# Designing a minibinder against a C1q domain-containing protein

The target is a C1q domain-containing protein from Mytilus galloprovincialis.

Target sequence: MKMHSMCAFTLLFFSSSCLSANMDDSDKGKILELERKVVMMSDLYEEVMRSKTRIEELERKVQECSCSATHKRLLIPNTNPSLHIAFDAMISGSRDYVGHADVTIVFDEVLTNRGDAYQKDIGLFIAPVTGTYLFSWTIRSDSGSSFVSGLFVNGIRKVALHTDGSAQRILVPVATKTAILDLDVNDHVFIKAIGTITRGLLLSDINGHSSFAGTLLFTN

Starting binder, our first template: MSEEERERLIRELKELFPMMAGKPVKTQRRVIKSVIQRHGKGIDPEILEFLQEYLEVLDIVEKASQ

In silico complex, binder last:
Amino acid sequence: MKMHSMCAFTLLFFSSSCLSANMDDSDKGKILELERKVVMMSDLYEEVMRSKTRIEELERKVQECSCSATHKRLLIPNTNPSLHIAFDAMISGSRDYVGHADVTIVFDEVLTNRGDAYQKDIGLFIAPVTGTYLFSWTIRSDSGSSFVSGLFVNGIRKVALHTDGSAQRILVPVATKTAILDLDVNDHVFIKAIGTITRGLLLSDINGHSSFAGTLLFTN
Amino acid sequence: MSEEERERLIRELKELFPMMAGKPVKTQRRVIKSVIQRHGKGIDPEILEFLQEYLEVLDIVEKASQ
């Protein structure tokens, strides 16, 4: 771990102001050691695991998990205050995701955050209870663009949305997708731009916002 | 924890760390705790130890910023 790795590490996890002069040497050592371990986890584990997955073949007999336990279709009134879970957030300006790996879209302007389940700083919804949730996201993109986004649960893409204006250069395309998902407590839900196939900017302004919203519909 | 579950968790964490970079300590703590709680007692011990160290460092950083 050289000086270049340390600089990149600080920018990734903590601001340079977090290493204050009031911090003793033991605390600085703990921070630096954690930063080193995180870099090693990101690089070394993937390299080692790729080597080992060539040897590990037998993945058969994988047990499946049935989600049919939520087949109760009757909506139960949400009268428990801890079950008032809803958010609606939008983006405060245009964003460029073109040309890179998939990147989380951070809807940073919060209209509603009942239950504080939406983490606006990172664009992440954390399910506070097991239940069935409704999510909706709207992507408005630049004229002549082709913008692809997806809803992810725990890093796994569940649903995709194509906001396609490529056939008409003067129209600003907008598209909305809704997903109803059974989630377990502490599941993560977020929207990513699929940057490798996206062409054009995400737009969000006074003429129309790109947004992400969700609510708990019912519990078991 | 199965080898497949361990690999998937490592992959998930690789995505989470860049998302959390430079974000408030409270946000990072909530994300890390949610991962620990989602997996419960079955989490790989080495990963659990790492995540607990992460939480400890977050506490240190938060105190130093006062």
């Amino acid at each position: 771990m050289k000086m270049h790795s340390m600089c990149a590490f600080t920018l990734l996890f903590f601001s340079s102001s977090c290493l204050s002069a009031n911090m003793d040497d033991s605390d600085k050592g703990k921070i630096l050691e954690l930063e080193r371990k995180v870099v090693m986890m990101s690089d070394l584990y993937e390299e080692v695991m790729r080597s080992k997955t060539r040897i590990e073949e037998l993945e058969r007999k994988v047990q499946e998990c049935s989600c049919s336990a939520t087949h109760k279709r009757l909506l139960i009134p949400n009268t428990n205050p801890s079950l008032h879970i809803a958010f609606d957030a939008m983006i405060s300006g245009s964003r460029d995701y073109v040309g890179h790996a998939d990147v989380t879209i951070v809807f940073d302007e919060v209209l509603t955050n009942r239950g504080d389940a939406y983490q606006k700083d990172i664009g992440l919804f954390i399910a506070p209870v097991t239940g069935t949730y409704l999510f909706s996201w709207t992507i408005r993109s630049d004229s002549g663009s082709s913008f692809v986004s997806g809803l992810f649960v725990n890093g796994i893409r569940k649903v995709a949305l194509h906001t396609d204006g490529s056939a008409q250069r003067i129209l600003v395309p907008v598209a909305t997708k809704t997903a109803i998902l059974d989630l377990d407590v502490n599941d993560h839900v977020f929207i990513k731009a699929i940057g490798t196939i996206t062409r054009g900017l995400l737009l969000s302004d006074i003429n129309g916002h790109s947004s992400f919203a969700g609510t708990l519909l019912f519990t078991n | 924890m199965s080898e497949e579950e361990r690999e998937r968790l490592i992959r998930e964490l690789k995505e989470l760390f860049p998302m959390m970079a430079g974000k408030p300590v409270k946000t990072q703590r909530r994300v890390i705790k949610s991962v620990i709680q989602r997996h419960g007692k079955g989490i790989d011990p080495e990963i659990l130890e790492f995540l607990q160290e992460y939480l400890e460092v977050l506490d240190i950083v938060e105190k130093a910023s006062q």

All structures and outcomes here come from computation, not from experiment.

## E4F + L16K

In the binder's first helix, Glu4 has no stable target contact, while Leu16 rests against target His188. Introduced into the binder, E4F + L16K gives a predicted affinity that is severely compromised.

No reliable complex emerges, and the template stays. Burying a charged lysine in place of leucine may be costly, though Phe4 could share the blame.

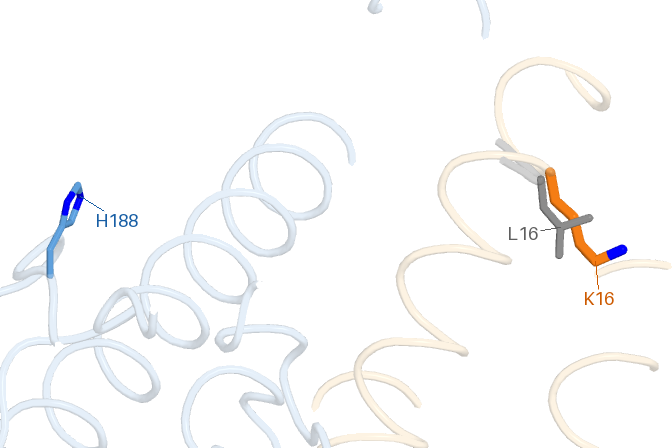
L16K beside target His188, with the old side chain gray, the new one orange and the target blue. Throughout, dashed lines are the polar contacts of just the one model drawn; the text counts only contacts that most of the models share.

## Q37N + Y54I

Binder Gln37, in helix 2, hydrogen-bonds to target Asn186, and Tyr54, in helix 3, lies against target Phe13, Leu34 and Val38. The thing to know about Q37N + Y54I is that it leaves the predicted interaction about the same.

The binder shifts, with Asn37 only grazing target Asn186 and Ile54 keeping just target Phe13. The lost contacts may be dispensable, but the template is unchanged.

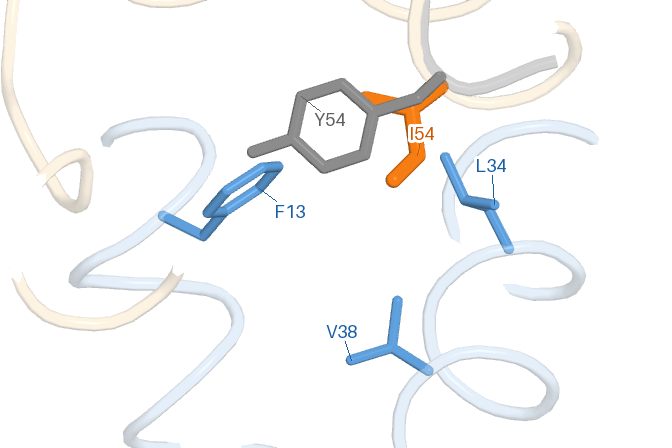
Y54I with target Phe13, Leu34 and Val38.

## F50K + L58I

On binder helix 3, Phe50 nestles among target Leu34, Lys37, Val38 and Met41, and Leu58 meets target Phe14. With F50K + L58I, binding drops sharply, per the model.

This candidate cannot be placed reliably and is dropped. Lysine probably suits that largely hydrophobic patch poorly, although its effect is not separated from Ile58's.

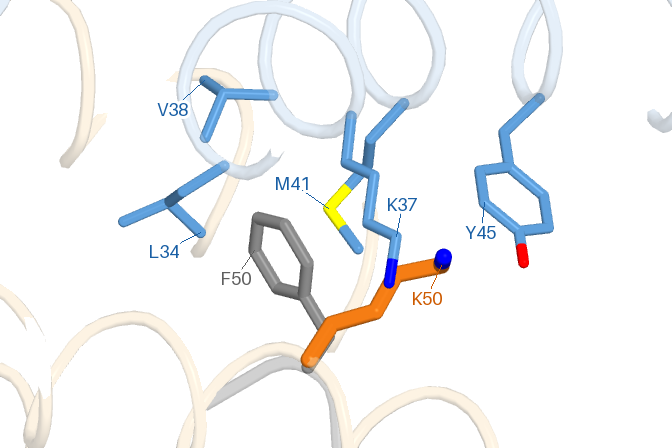
F50K laid onto the template's pose, with target Leu34, Lys37, Val38 and Met41.

## V57W + V61L

Further along helix 3, binder Val57 touches target Phe14, Lys30, Ile31 and Leu34, while binder Val61 touches target Phe14, Cys18 and Ile31. The V57W + V61L candidate's predicted binding is on par with the template's.

In a shifted pose, Trp57 keeps target Leu34 and Leu61 brushes target Cys18. Extra bulk seems to buy nothing, and neither substitution is kept.

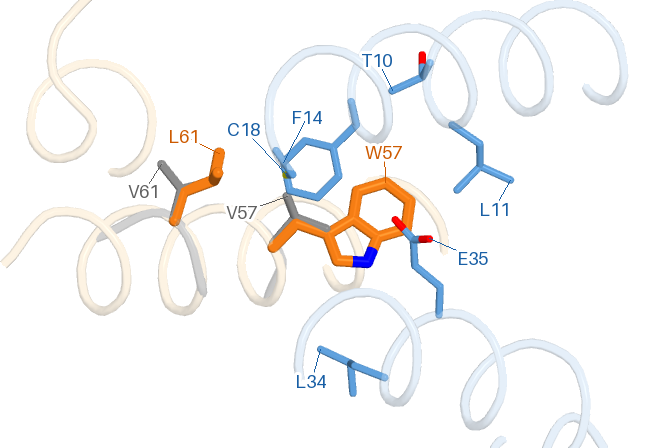
V57W + V61L near target Phe14, Cys18 and Leu34, with the old binder laid onto the new pose.

## K23I + A64I

Binder Lys23, in a loop, leans on target Asp121 and Ile122; Ala64, in helix 3, skims target Cys18, Ser20 and Met23. Once K23I + A64I is in the sequence, affinity is expected to be lower.

Ile64 settles on target Met23, and Ile23 retains only target Asp121. Losing a positive charge beside that aspartate may hurt, but contacts also rearrange elsewhere. The template stands.

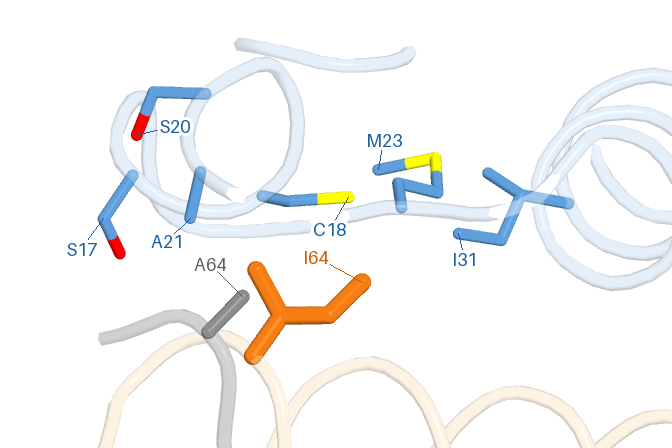
A64I with target Cys18, Ser20 and Met23.

## L13R + M20L

In binder helix 1, Leu13 contacts target Met41, and Met20 lightly touches target Phe13 and Ile122. Introducing L13R + M20L compromises the predicted affinity.

The binder sits differently, with Arg13 hydrogen-bonding to the backbone of target Val38, Val39 and Met41, and Leu20 grazing target Phe13. Arginine's need for polar partners may favor this poorer arrangement. The pair is discarded.

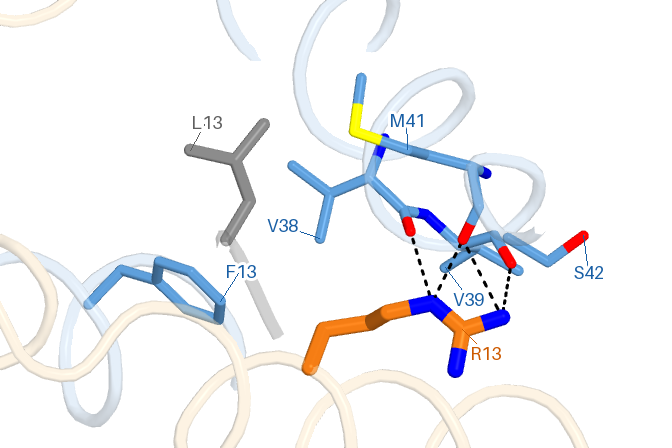
L13R near target Val38, Val39 and Met41, with the old binder laid onto the new pose.

## K23Q + Q28K

Binder Lys23 sits against target Asp121 and Ile122, while Gln28, in helix 2, hydrogen-bonds to the backbone of target Phe13. The thing to know about K23Q + Q28K is that it weakens the modelled interaction.

Gln23 keeps the same neighbors, but Lys28 finds no lasting partner and the binder shifts. The lost hydrogen bond or the lost charge at position 23 could be responsible. Neither substitution carries forward.

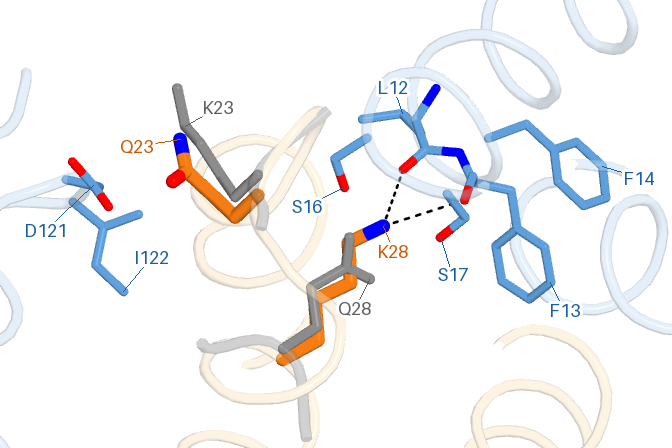
K23Q + Q28K with target Phe13, Asp121 and Ile122.

## E12F + M19Y

On binder helix 1, Glu12 lies against target Asn154 and Met19 against target Thr104. With E12F + M19Y, binding falls steeply, per the model.

No trustworthy pose results, so the template stays. Rigid aromatic rings may fit badly where flexible side chains sat, though either substitution could be the cause.

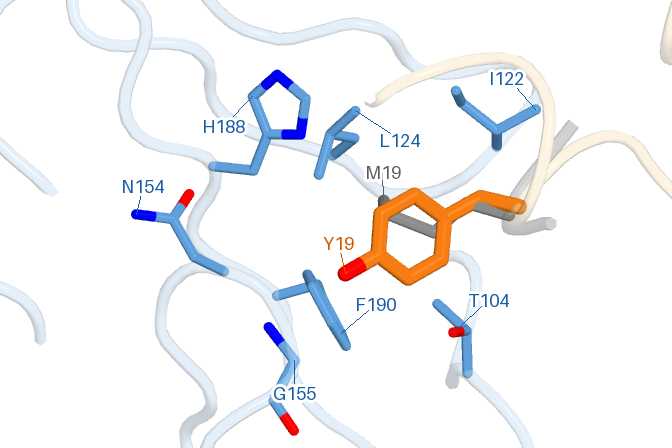
M19Y with target Thr104, Ile122, Leu124 and Phe190.

## L58E + A64S

In binder helix 3, Leu58 contacts target Phe14, and Ala64 grazes target Cys18, Ser20 and Met23. For L58E + A64S, computed binding is roughly level with the template's.

Glu58 just reaches target Ala8, and Ser64 target Met23. The shifted binder gains a salt bridge from its Glu49 to target Lys37, perhaps offsetting lost hydrophobic packing. The template is retained.

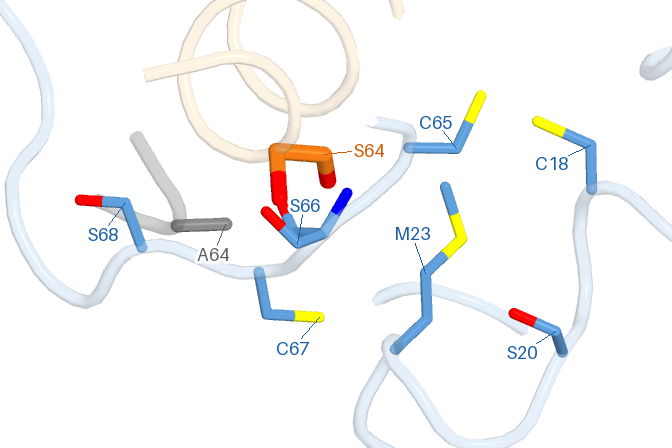
A64S with target Cys18, Ser20 and Met23.

## G22V + V31I

The binder's loop residue Gly22 hydrogen-bonds, backbone to backbone, with target Leu12 and Phe13; Val31, in helix 2, touches target Leu124. Once G22V + V31I is in place, expected affinity is far lower.

The candidate has no dependable pose and is set aside. Valine may block a backbone shape that glycine allows, or isoleucine may crowd target Leu124.

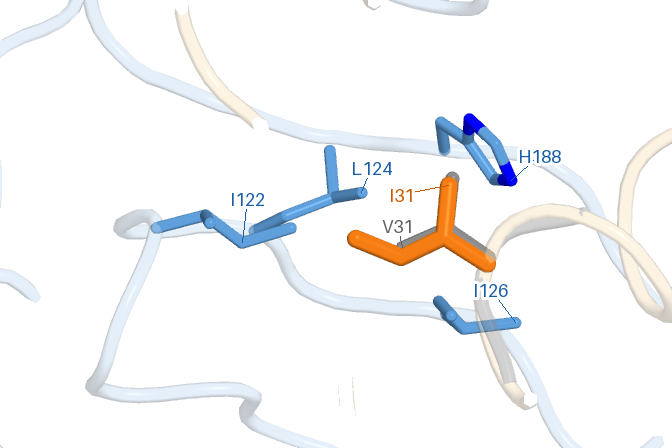
V31I laid onto the template's pose, with target Ile122, Leu124, Ile126 and His188.

## K14E + Q28R

Binder Lys14, in helix 1, touches target Ser42 and forms a salt bridge with target Glu46. Binder Gln28 bonds to the backbone of target Phe13. Introduced together, K14E + Q28R give a reduced predicted affinity.

Glu14 now meets target Met6 and hydrogen-bonds to target Tyr45, while Arg28 has no stable contact. The broken salt bridge may matter, as may position 28, where a positive residue again accompanies a decline. The template holds.

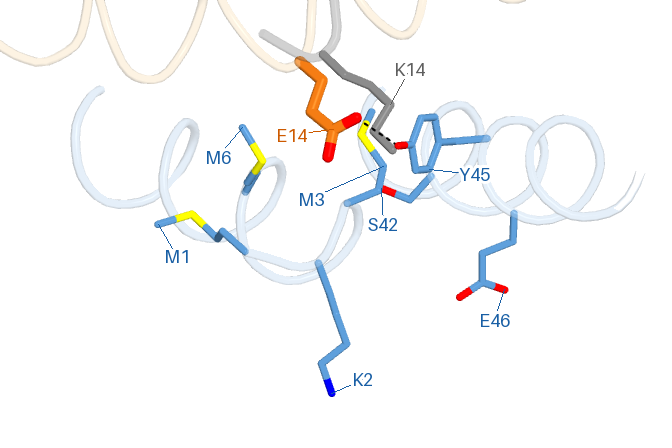
K14E with target Met6, Ser42, Tyr45 and Glu46.

## E7Y + Q37H

Binder Glu7, in helix 1, has no regular target partner, and binder Gln37 hydrogen-bonds to target Asn186. The thing to know about E7Y + Q37H is that it leaves the computed interaction essentially alone.

Tyr7 skims target Met49, and His37 skims target Asn186. As with Q37N, the hydrogen bond appears expendable. The pair is not adopted.

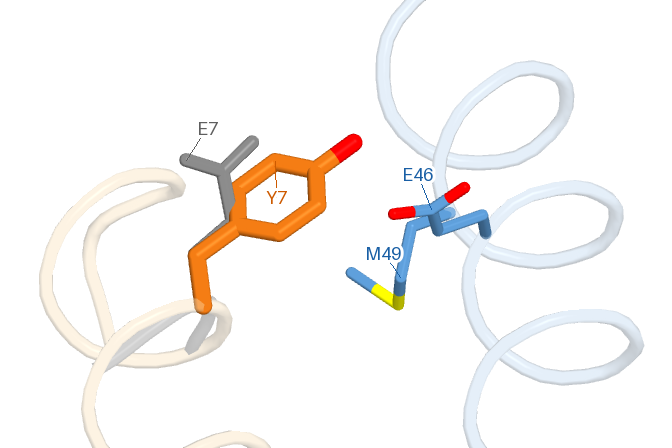
E7Y near target Glu46 and Met49, with the old binder laid onto the new pose.

## K33L + V57I

Binder Lys33, in helix 2, makes no consistent contact, whereas binder Val57 meets target Phe14, Lys30, Ile31 and Leu34. With K33L + V57I, binding rises, per the model, and this candidate becomes the template.

The pose shifts: Leu33 remains unengaged, and Ile57 keeps valine's partners except target Phe14. These contacts do not explain the gain, and neither substitution can be credited alone.

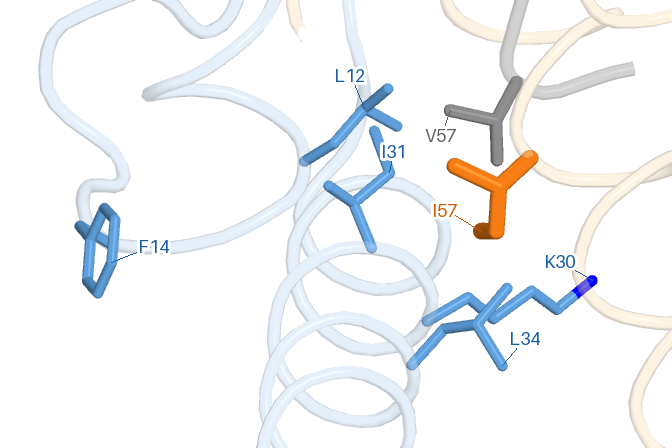
V57I with target Phe14, Lys30, Ile31 and Leu34.

## P18E + V61R

In the new template, Pro18 of helix 1 has no steady partner, and Val61 only brushes target Met23. The P18E + V61R candidate's predicted binding is stronger than the template's, so both substitutions carry forward.

Neither new residue engages the target, and binder Phe50 leaves target Leu34, Val38 and Met41 as the pose shifts. Replacing a helical proline might relax the backbone, but the contacts offer no clear explanation.

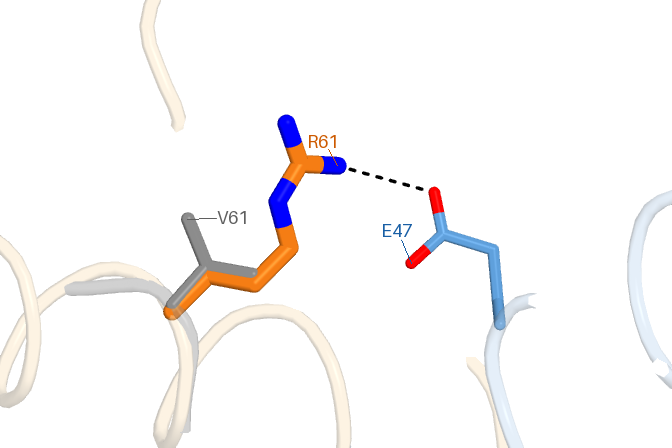
V61R with target Glu47, the old binder laid onto the new pose.

## E15Q + I60D

Binder Glu15, in helix 1, forms a salt bridge with target Lys192; Ile60, in helix 3, now lacks a stable contact. Once E15Q + I60D is in the sequence, predicted affinity is higher, and the pair is kept.

Gln15 hydrogen-bonds to target Lys192 and the backbone of target Gly155, while Asp60 stays unengaged. In the shifted pose, binder Lys23 also bonds to the backbone of target Asp121. An amide both donates and accepts hydrogen bonds, which may suit this site, though E15Q is not tested alone.

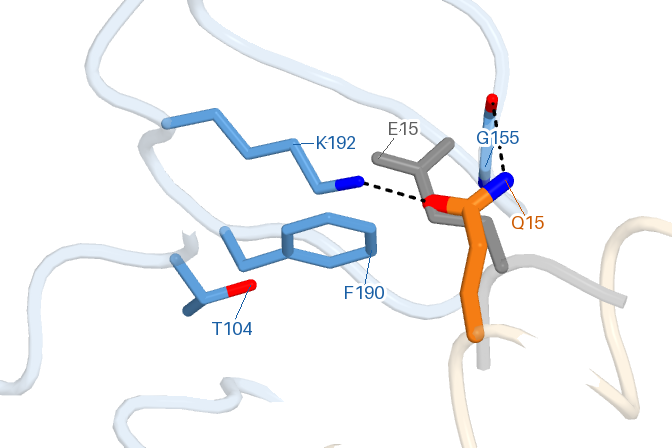
E15Q with target Thr104, Gly155, Phe190 and Lys192.

## What this target wants

The best design combines E15Q + P18E + K33L + V57I + I60D + V61R. Its modelled interface is confident, and its predicted binding is far better than the starting binder's.

Final sequence: MSEEERERLIRELKQLFEMMAGKPVKTQRRVILSVIQRHGKGIDPEILEFLQEYLEILDDREKASQ

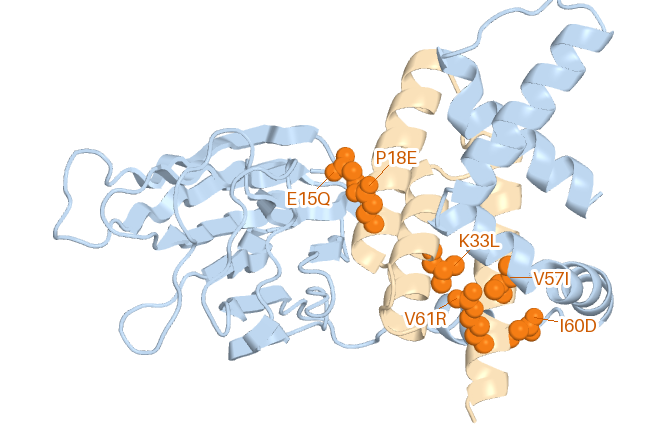
The final complex, with the target pale blue, the binder pale orange and side chains changed from the start as orange spheres.

The predictions favor a binder anchored on the target's strands and loops by helix 1, helix 2 and the loop between them. Binder Leu16, Met19 and Val31 supply nonaromatic hydrophobic packing across target His188, Thr104 and Leu124. Polar side chains complete the fit: binder Gln15 at target Gly155 and Lys192, binder Lys23 and Thr27 at target Asp121, binder Arg30 at the backbone of target Asp116, and binder Ser34 at target His188. Binder Arg38 adds hydrogen bonds and a salt bridge to target Asp187.

Helix 3 looks more adaptable. Its original contacts give way to others, including binder Phe50 on target Phe9, and binder positions 60 and 61 accept charges.

Because substitutions come in pairs, the warnings are tentative. The predictions argue against positive charges at binder positions 13, 16, 28 and 50, reversing the charge of Lys14, replacing Lys23, placing aromatics at 12 and 19, and enlarging Gly22 and Val31 together.